Designing a minibinder for the DNA polymerase III sliding clamp

Target sequence: MRTHRAGQKRLEISVRKSTTATPRKSPAKRAPRRAAAKKSVDTIAVASTELERAIARVKAFACTDESLPAINAVALQLRNRILTLVATDRFTLGANIIHPVFLEDDMSLPDDFEVVIRLVELPILLGALKRCNSKALNRVELQIADGQVIVDGVRIGDASLSGKYPKWRQIIENAEREATAAPEFGEVAMNPAYLRRFAAIKPRPVMRVSTPSKPVIATSDDFVGVLMPVRMTGSRADVLSQLGISVAQDKTAGAA

Starting minibinder: MEEMTYKEFVEKYKEDVKEYVEEDGLDIDELSDNEISNYIFIQEPDEWWSFPSQYVEFEEEEE

Predicted structure:
Amino acid sequence: MRTHRAGQKRLEISVRKSTTATPRKSPAKRAPRRAAAKKSVDTIAVASTELERAIARVKAFACTDESLPAINAVALQLRNRILTLVATDRFTLGANIIHPVFLEDDMSLPDDFEVVIRLVELPILLGALKRCNSKALNRVELQIADGQVIVDGVRIGDASLSGKYPKWRQIIENAEREATAAPEFGEVAMNPAYLRRFAAIKPRPVMRVSTPSKPVIATSDDFVGVLMPVRMTGSRADVLSQLGISVAQDKTAGAA
Amino acid sequence: MEEMTYKEFVEKYKEDVKEYVEEDGLDIDELSDNEISNYIFIQEPDEWWSFPSQYVEFEEEEE
Repeated sequence: MRTHRAGQKRLEISVRKSTTATPRKSPAKRAPRRAAAKKSVDTIAVASTELERAIARVKAFACTDESLPAINAVALQLRNRILTLVATDRFTLGANIIHPVFLEDDMSLPDDFEVVIRLVELPILLGALKRCNSKALNRVELQIADGQVIVDGVRIGDASLSGKYPKWRQIIENAEREATAAPEFGEVAMNPAYLRRFAAIKPRPVMRVSTPSKPVIATSDDFVGVLMPVRMTGSRADVLSQLGISVAQDKTAGAA
Repeated sequence: MEEMTYKEFVEKYKEDVKEYVEEDGLDIDELSDNEISNYIFIQEPDEWWSFPSQYVEFEEEEE
């Protein structure tokens, strides 16, 4: 069992897994001739450039604190035939849909999975994607194995974290359910550093603001993000008054 | 108090996440509030996102 205790073991010594388990003599006991054909699919193909862009978009949302390993990462998730790359630091979240590439009429996908890829592994993944792209036409095959992904022969992902990623979809589902009918809200306070994380999202995201205390939901092509607002303090009307700008009451144009 | 503090939030849910901490081979009494609150976020993200954000903003700006 590999235990990543970065703060504890100091530095990962090269565990030599030279278990040259060469002689794996499985006798003929697997002789069911045309036996039970296992039709499990364990690969999913995507455009290399689409996965690279998803990484670039989503990485900005990941937590940089290594003491929080599950979110010091990006997560690659397949759920209900939708592949998503997601990252969060508990204050913002970014998720990007990645579209599988299918060959002809074979629409097979693996069973649902989650691979948690620590931030320190991202350069290795990106290197593998670059090698695949230099050999082929913008296509990479991802082989899913036990909480990890294999790309170009390189195994990536922390299997001990598989299944432990936050249930982030609930945040968005609840925010959408609650965002109906909010009658009068034009203001939300936010930390500008959180807003900056959305700078790589194109086209520019639409930011849905519901109430000052509910998450701001950002959407763009294949992207959804969440930004936690902060408490409104101070008086914005004071600065407008100091500038000699009247705070509008134009809704009083009643007349009707 | 209608708005709970960060420590009160952590204490409110600490028992609820204790088994997950122990499942990872850790002792919850040795974890920081930040580590405990992350277990809370993983298991109950809606409770975290409903917590008034001004109280958690300062946890992010650690030096």

All structures and binding effects here are computed predictions, not experimental findings.

Design 1. Binder S53 hydrogen-bonds to the backbone of target V230, and the swap is S53N. The predicted effect is that binding gets neither stronger nor weaker. N53 rests against target F91 and M228 instead, and binder D46 gains a hydrogen bond to target Q170, apparently an even trade. The starting design remains the parent.

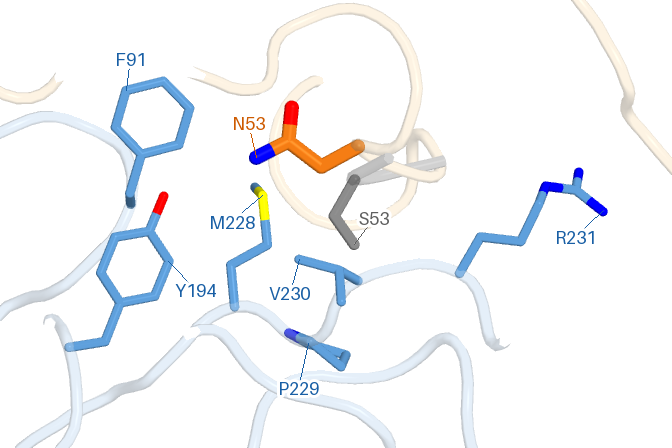
S53N near target F91, M228 and V230, with the old side chain gray, the new one orange and the target's residues blue. Throughout, dashed lines are the polar contacts of just the one model drawn; some don't hold up in repeat predictions, and the text doesn't count them.

Design 2. P52A and E63K replace a helical proline and the terminal glutamate, neither in steady contact with the target. Together they are expected to raise affinity, and this becomes the parent. The pose shifts: A52 meets target M228, binder Y55 pairs backbones with target R231, and binder V56 reaches target R231 and T233, while some contacts with target R90 and Q170 go. K63 makes no lasting contact, so relief of the proline's constraint is a plausible, though unisolated, cause.

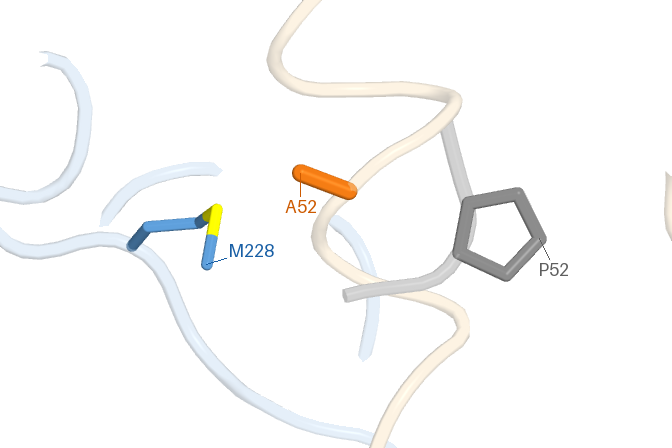
P52A beside target M228, with the old binder overlaid on the new pose.

Design 3. D46E lengthens a helical side chain that hydrogen-bonds to target N174. Predicted affinity stays level, and the parent is kept. E46 holds that bond and adds packing on the same residue, but binder Y55 and V56 lose contacts with target R231. Extra reach seems to buy little.

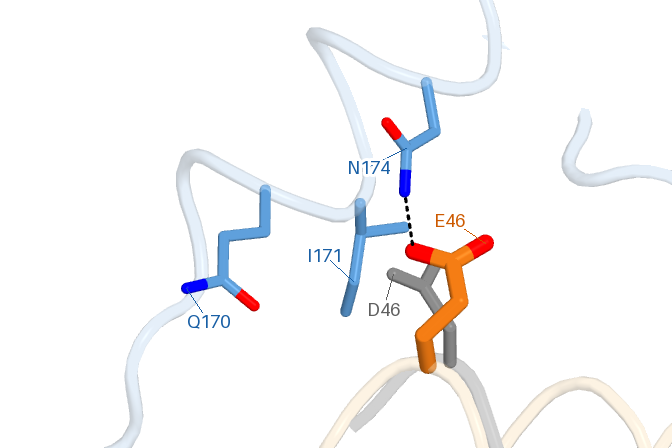
D46E with target Q170, I171 and N174.

Design 4. The swaps are P45H, F58V and E62Q. Binder P45 lies against target K167 and I171, F58 touches target F91, and E62 has no regular partner. Binding is predicted to get much weaker, and the swaps are dropped. No reliable pose emerges. Losing the compact proline or the aromatic ring could be responsible, but the two cannot be separated.

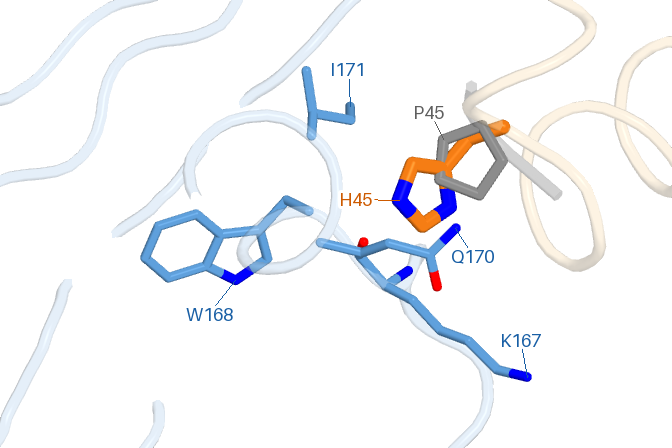
P45H overlaid on the parent's pose, near target K167 and I171.

Design 5. E35D, F41R and Y55K come together. Binder E35 grazes target S67 and L68, F41 sits against target T88, R90 and P166, and Y55 pairs backbones with target R231. The set is expected to lower affinity sharply and is discarded. The model cannot place this binder with confidence. F41R is my suspect, since it puts a positive charge beside target R90 where a ring used to pack.

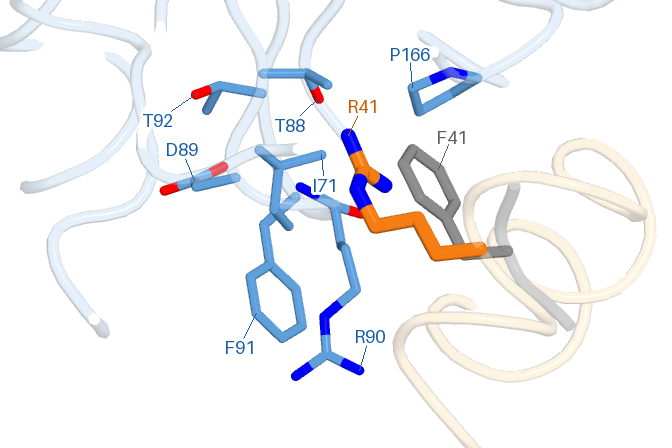
F41R overlaid on the parent's pose, among target T88, R90 and P166.

Design 6. D46N turns the carboxylate that hydrogen-bonds to target N174 into an amide. Predicted affinity rises, making this the parent. N46 packs against target N174 and hydrogen-bonds to the backbone of target Q170. An amide can donate to a backbone carbonyl, which neither aspartate nor glutamate normally can, and that probably explains the gain.

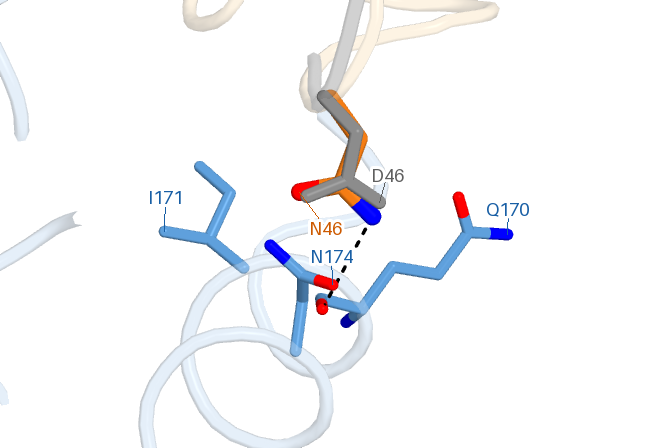
D46N beside target Q170 and N174.

Design 7. E35H is paired with W48E. Binder E35 only brushes target S67 and L68, while W48 lies against target R90 and F91 and hydrogen-bonds to the R90 backbone. The predicted effect is far weaker binding, so the parent stays. There is no dependable pose to inspect. Glutamate offers neither the indole's broad face nor its donor, which makes W48E the likelier cause.

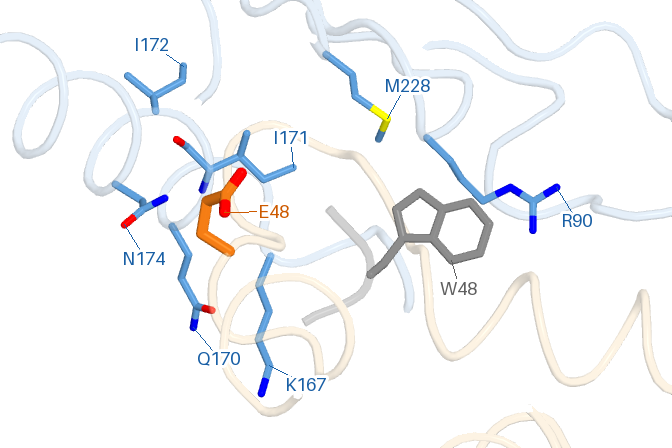
W48E overlaid on the parent's pose, with target R90, I171 and M228.

Design 8. Y20Q alters a residue with no stable target contact, and N38V one that leans on target L68 and I71. The pair is expected to leave affinity intact and is not carried forward. V38 keeps both contacts and adds target R90, while Q20 just reaches target K164. Binder E35 settles against target L68, but binder N34 loses its hydrogen bonds to target D65 and R90. Valine seems to fit this greasy patch, with gains and losses perhaps cancelling.

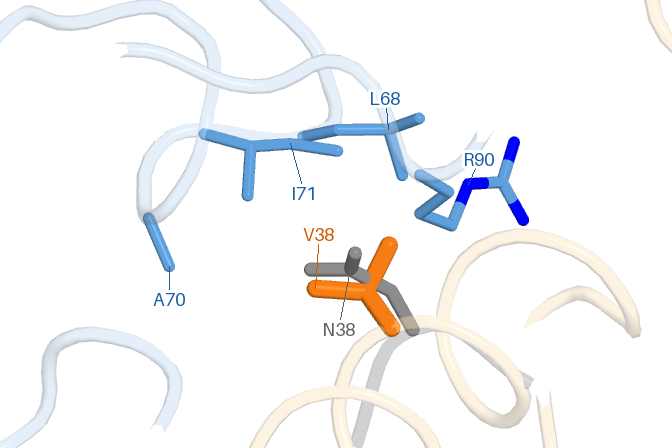
N38V with target L68, I71 and R90.

Design 9. The swaps are E35N, N38E and F58Y. Binder E35 skims target S67 and L68, N38 rests on target L68 and I71, and F58 now only grazes target Y194. Predicted affinity falls, and the parent stands. In a shifted pose, N35 hydrogen-bonds to the backbone of target S67, E38 to that of target A70 and I71, and Y58 brushes target V230. Binder N34 lets go of target D65. Burying a charge at 38 may cost more than the new bonds repay.

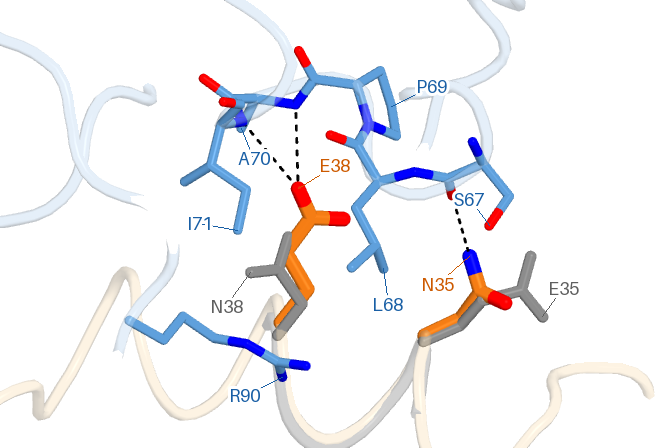
N38E and E35N along target S67 to I71, with the old binder overlaid on the new pose.

Design 10. E3K and S32T change loop residues with no steady target contact in the parent, and E35Q neutralizes the glutamate at the edge of target S67 and L68. Modelled binding gets neither stronger nor weaker, so none is kept. Q35 touches as lightly as before, T32 stays free, and K3 comes near the like charge of target R231. These positions seem peripheral enough to absorb the changes.

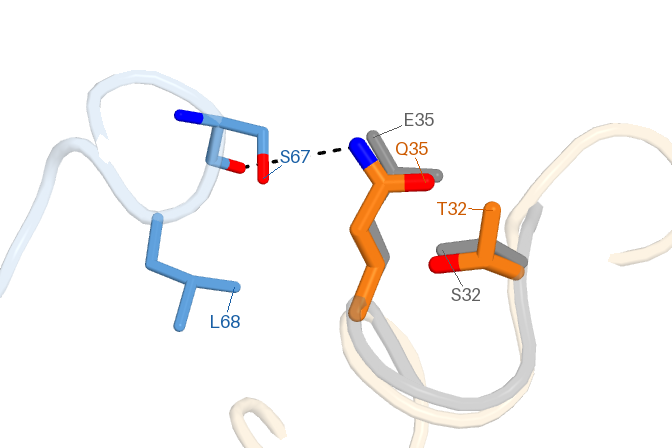
E35Q and S32T, shown with target S67 and L68.

Design 11. N34K replaces a residue hydrogen-bonded to target D65 and R90, and E62L an unengaged one in the tail. They are expected to leave affinity where it is, and the parent is retained. K34 forms a salt bridge with target D65, while L62 packs against target F91 and makes a backbone hydrogen bond to target R90. Binder E59 and K63 also reach the target. Losing the bond from binder 34 to target R90, and binder N38's contact with target I71, may offset all this.

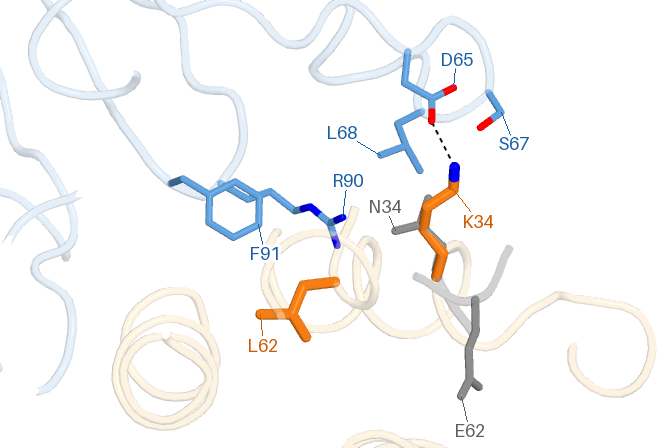
N34K and E62L with target D65, R90 and F91.

Design 12. N46S is combined with W48E. Binder N46 engages the backbone of target Q170 and packs against N174, and W48 covers target R90 and F91. Predicted affinity falls steeply, and both swaps are dropped. The model finds no convincing pose. W48E is shared with design 7, which points to the lost tryptophan and leaves the serine hard to judge.

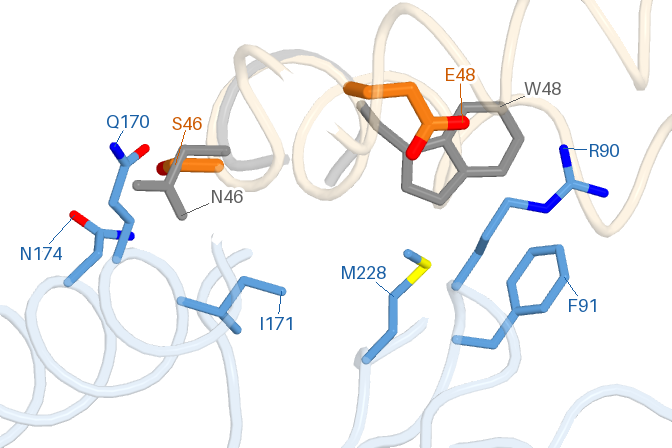
N46S and W48E overlaid on the parent's pose, with target R90, F91, Q170 and N174.

Design 13. W48Y alone puts a different aromatic in place of the tryptophan on target R90 and F91. The predicted effect is weaker binding, so W48 stays. Y48 still lies against target R90 but loses F91 and the backbone hydrogen bond. Aromaticity is apparently not enough, and the site seems to need the indole's size and shape.

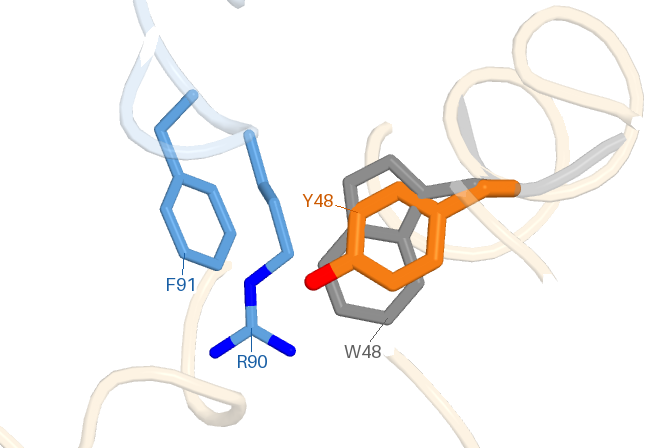
W48Y at target R90 and F91, with the old binder overlaid on the new pose.

Design 14. F41W enlarges the ring nestled among target T88, R90, P166 and I171, and Q43E charges a residue that skims target K167. The pair is expected to lower affinity greatly and is set aside. No trustworthy pose results. Tryptophan may be too bulky here. With design 5, this suggests a site fitted to phenylalanine, though neither design changes position 41 alone.

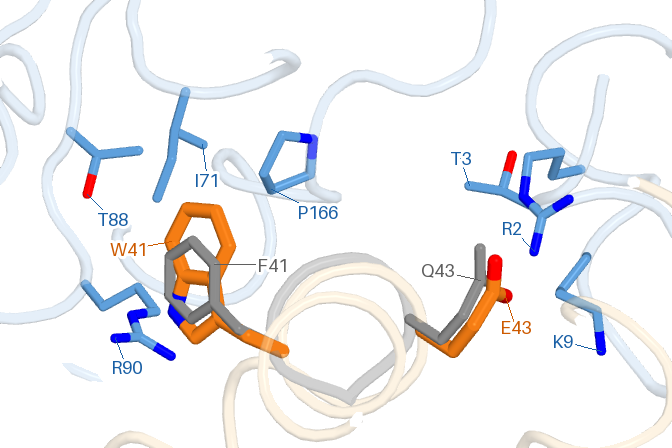
F41W and Q43E, shown with target T88, R90 and P166.

Design 15. The swaps are E3K, E35Y and S37L. Binder E3 has no steady partner, E35 lightly touches target S67 and L68, and S37 hydrogen-bonds to target R90. Predicted affinity falls a long way, and the parent is unchanged. The pose moves, with Y35 against target S67 and L68, L37 hardly reaching target R90, and K3 free. Binder N38 loses target I71, and binder I42 its backbone bond to target K167. Since design 10 tolerates E3K, the added bulk at 35 or 37 probably displaces the helix.

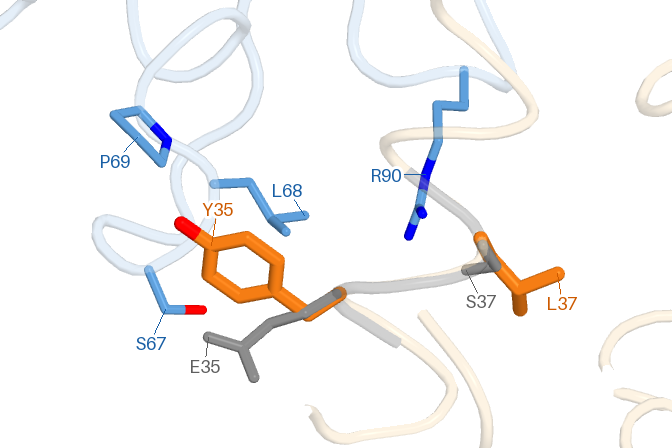
E35Y and S37L near target S67, L68 and R90.

Design 16. P45G accompanies W49F. Binder P45 rests on target K167 and I171. Binder W49 hydrogen-bonds to the backbone of target R90 and contacts R90, F91, I171, P215 and V226 through M228. Binding is predicted to get weaker, and neither swap is kept. In a shifted pose, G45 only grazes target I171, and F49 retains target I171, P215, V226 and M228 but loses the rest. Either swap could be responsible, and glycine may also loosen the start of the helix.

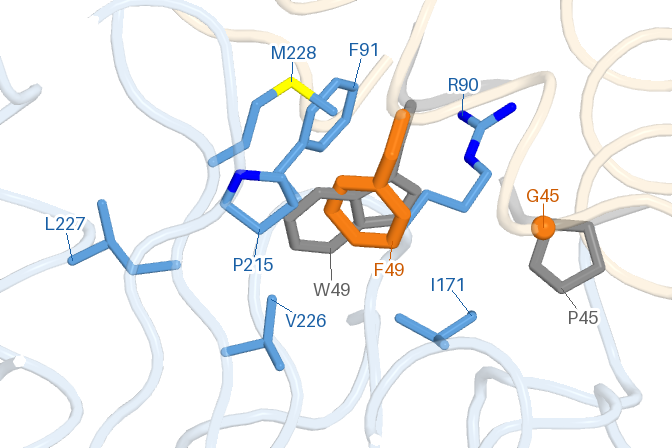
W49F and P45G with target F91, I171, P215 and M228.

Design 17. E3G removes a side chain that has no lasting target contact in the parent. It is expected to leave affinity intact, and the parent stays. G3 makes no steady contact either. The starting design's salt bridge from E3 to target R231 therefore looks dispensable by this stage.

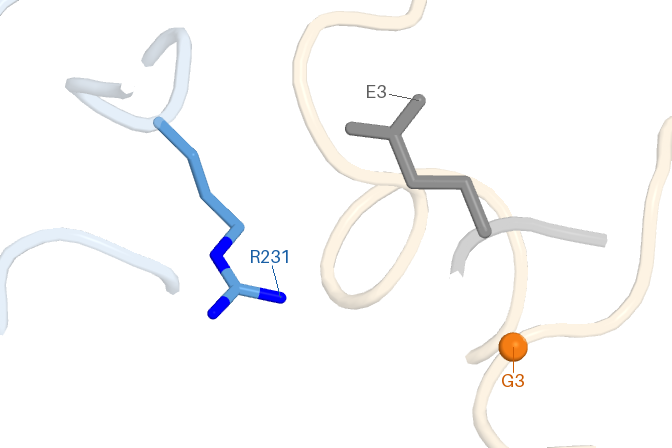
E3G, shown with target R231.

Design 18. E35Q, W49L and E62L are made together. Binder E35 brushes target S67 and L68, W49 spans the hydrophobic surface from target F91 to M228, and E62 is unengaged. Predicted affinity rises, and all three are kept. Q35 hydrogen-bonds to the backbone of target S67 and packs against L68. L49 touches only target I171 and M228, while L62 takes up target F91 and a backbone bond to R90, and binder K63 joins it on F91. Binder S37 loses its bond to target R90, and A52 its contact with target M228. E35Q and E62L each appeared in a level design, so the smaller residue at 49 may help them engage, but no variant isolates this.

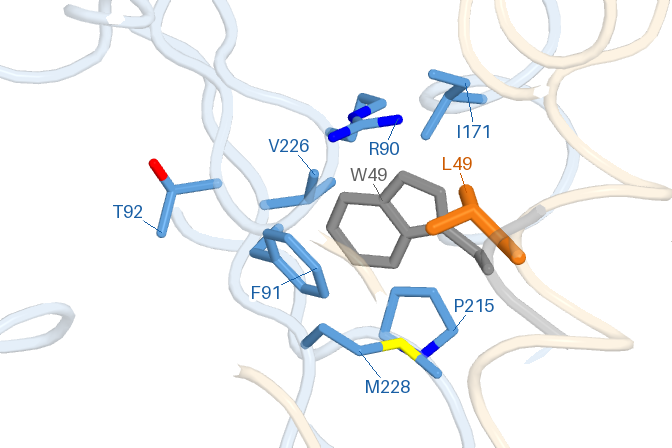
W49L among target F91, I171 and M228.

Design 18 is the best overall and is predicted to bind far better than the start, with a confidently modelled interface. It carries E35Q, D46N, W49L, P52A, E62L and E63K.

Final minibinder: MEEMTYKEFVEKYKEDVKEYVEEDGLDIDELSDNQISNYIFIQEPNEWLSFASQYVEFEEELK

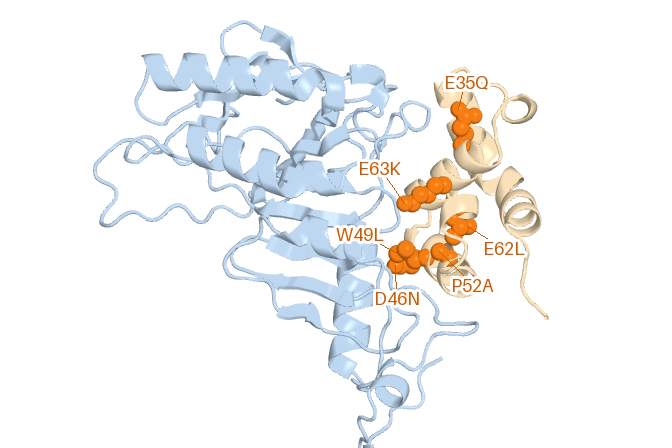
The final complex, with the target pale blue, the binder pale orange and side chains that differ from the start as orange spheres.

The predictions favor a binder that covers target R90, F91, P166, I171 and M228 with closely fitted nonpolar side chains. The clearest preferences, both from single swaps, are tryptophan at binder 48 against target R90 and F91, and asparagine at 46 to donate to the target Q170 backbone. Phenylalanine at 41 and proline at 45 look worth keeping, though they were only changed alongside other residues. Position 49 need not be large: leucine serves when paired with leucine at 62 on target F91 and glutamine at 35 by target S67 and L68. The models also favor alanine at 52, introduced with lysine at 63, and a small neutral residue at 38, while positions 3 and 53 appear forgiving. They argue against charge at 38, 41 or 48, a smaller ring at 48, and added bulk at 41 or around 35 and 37, even where a swap creates new contacts.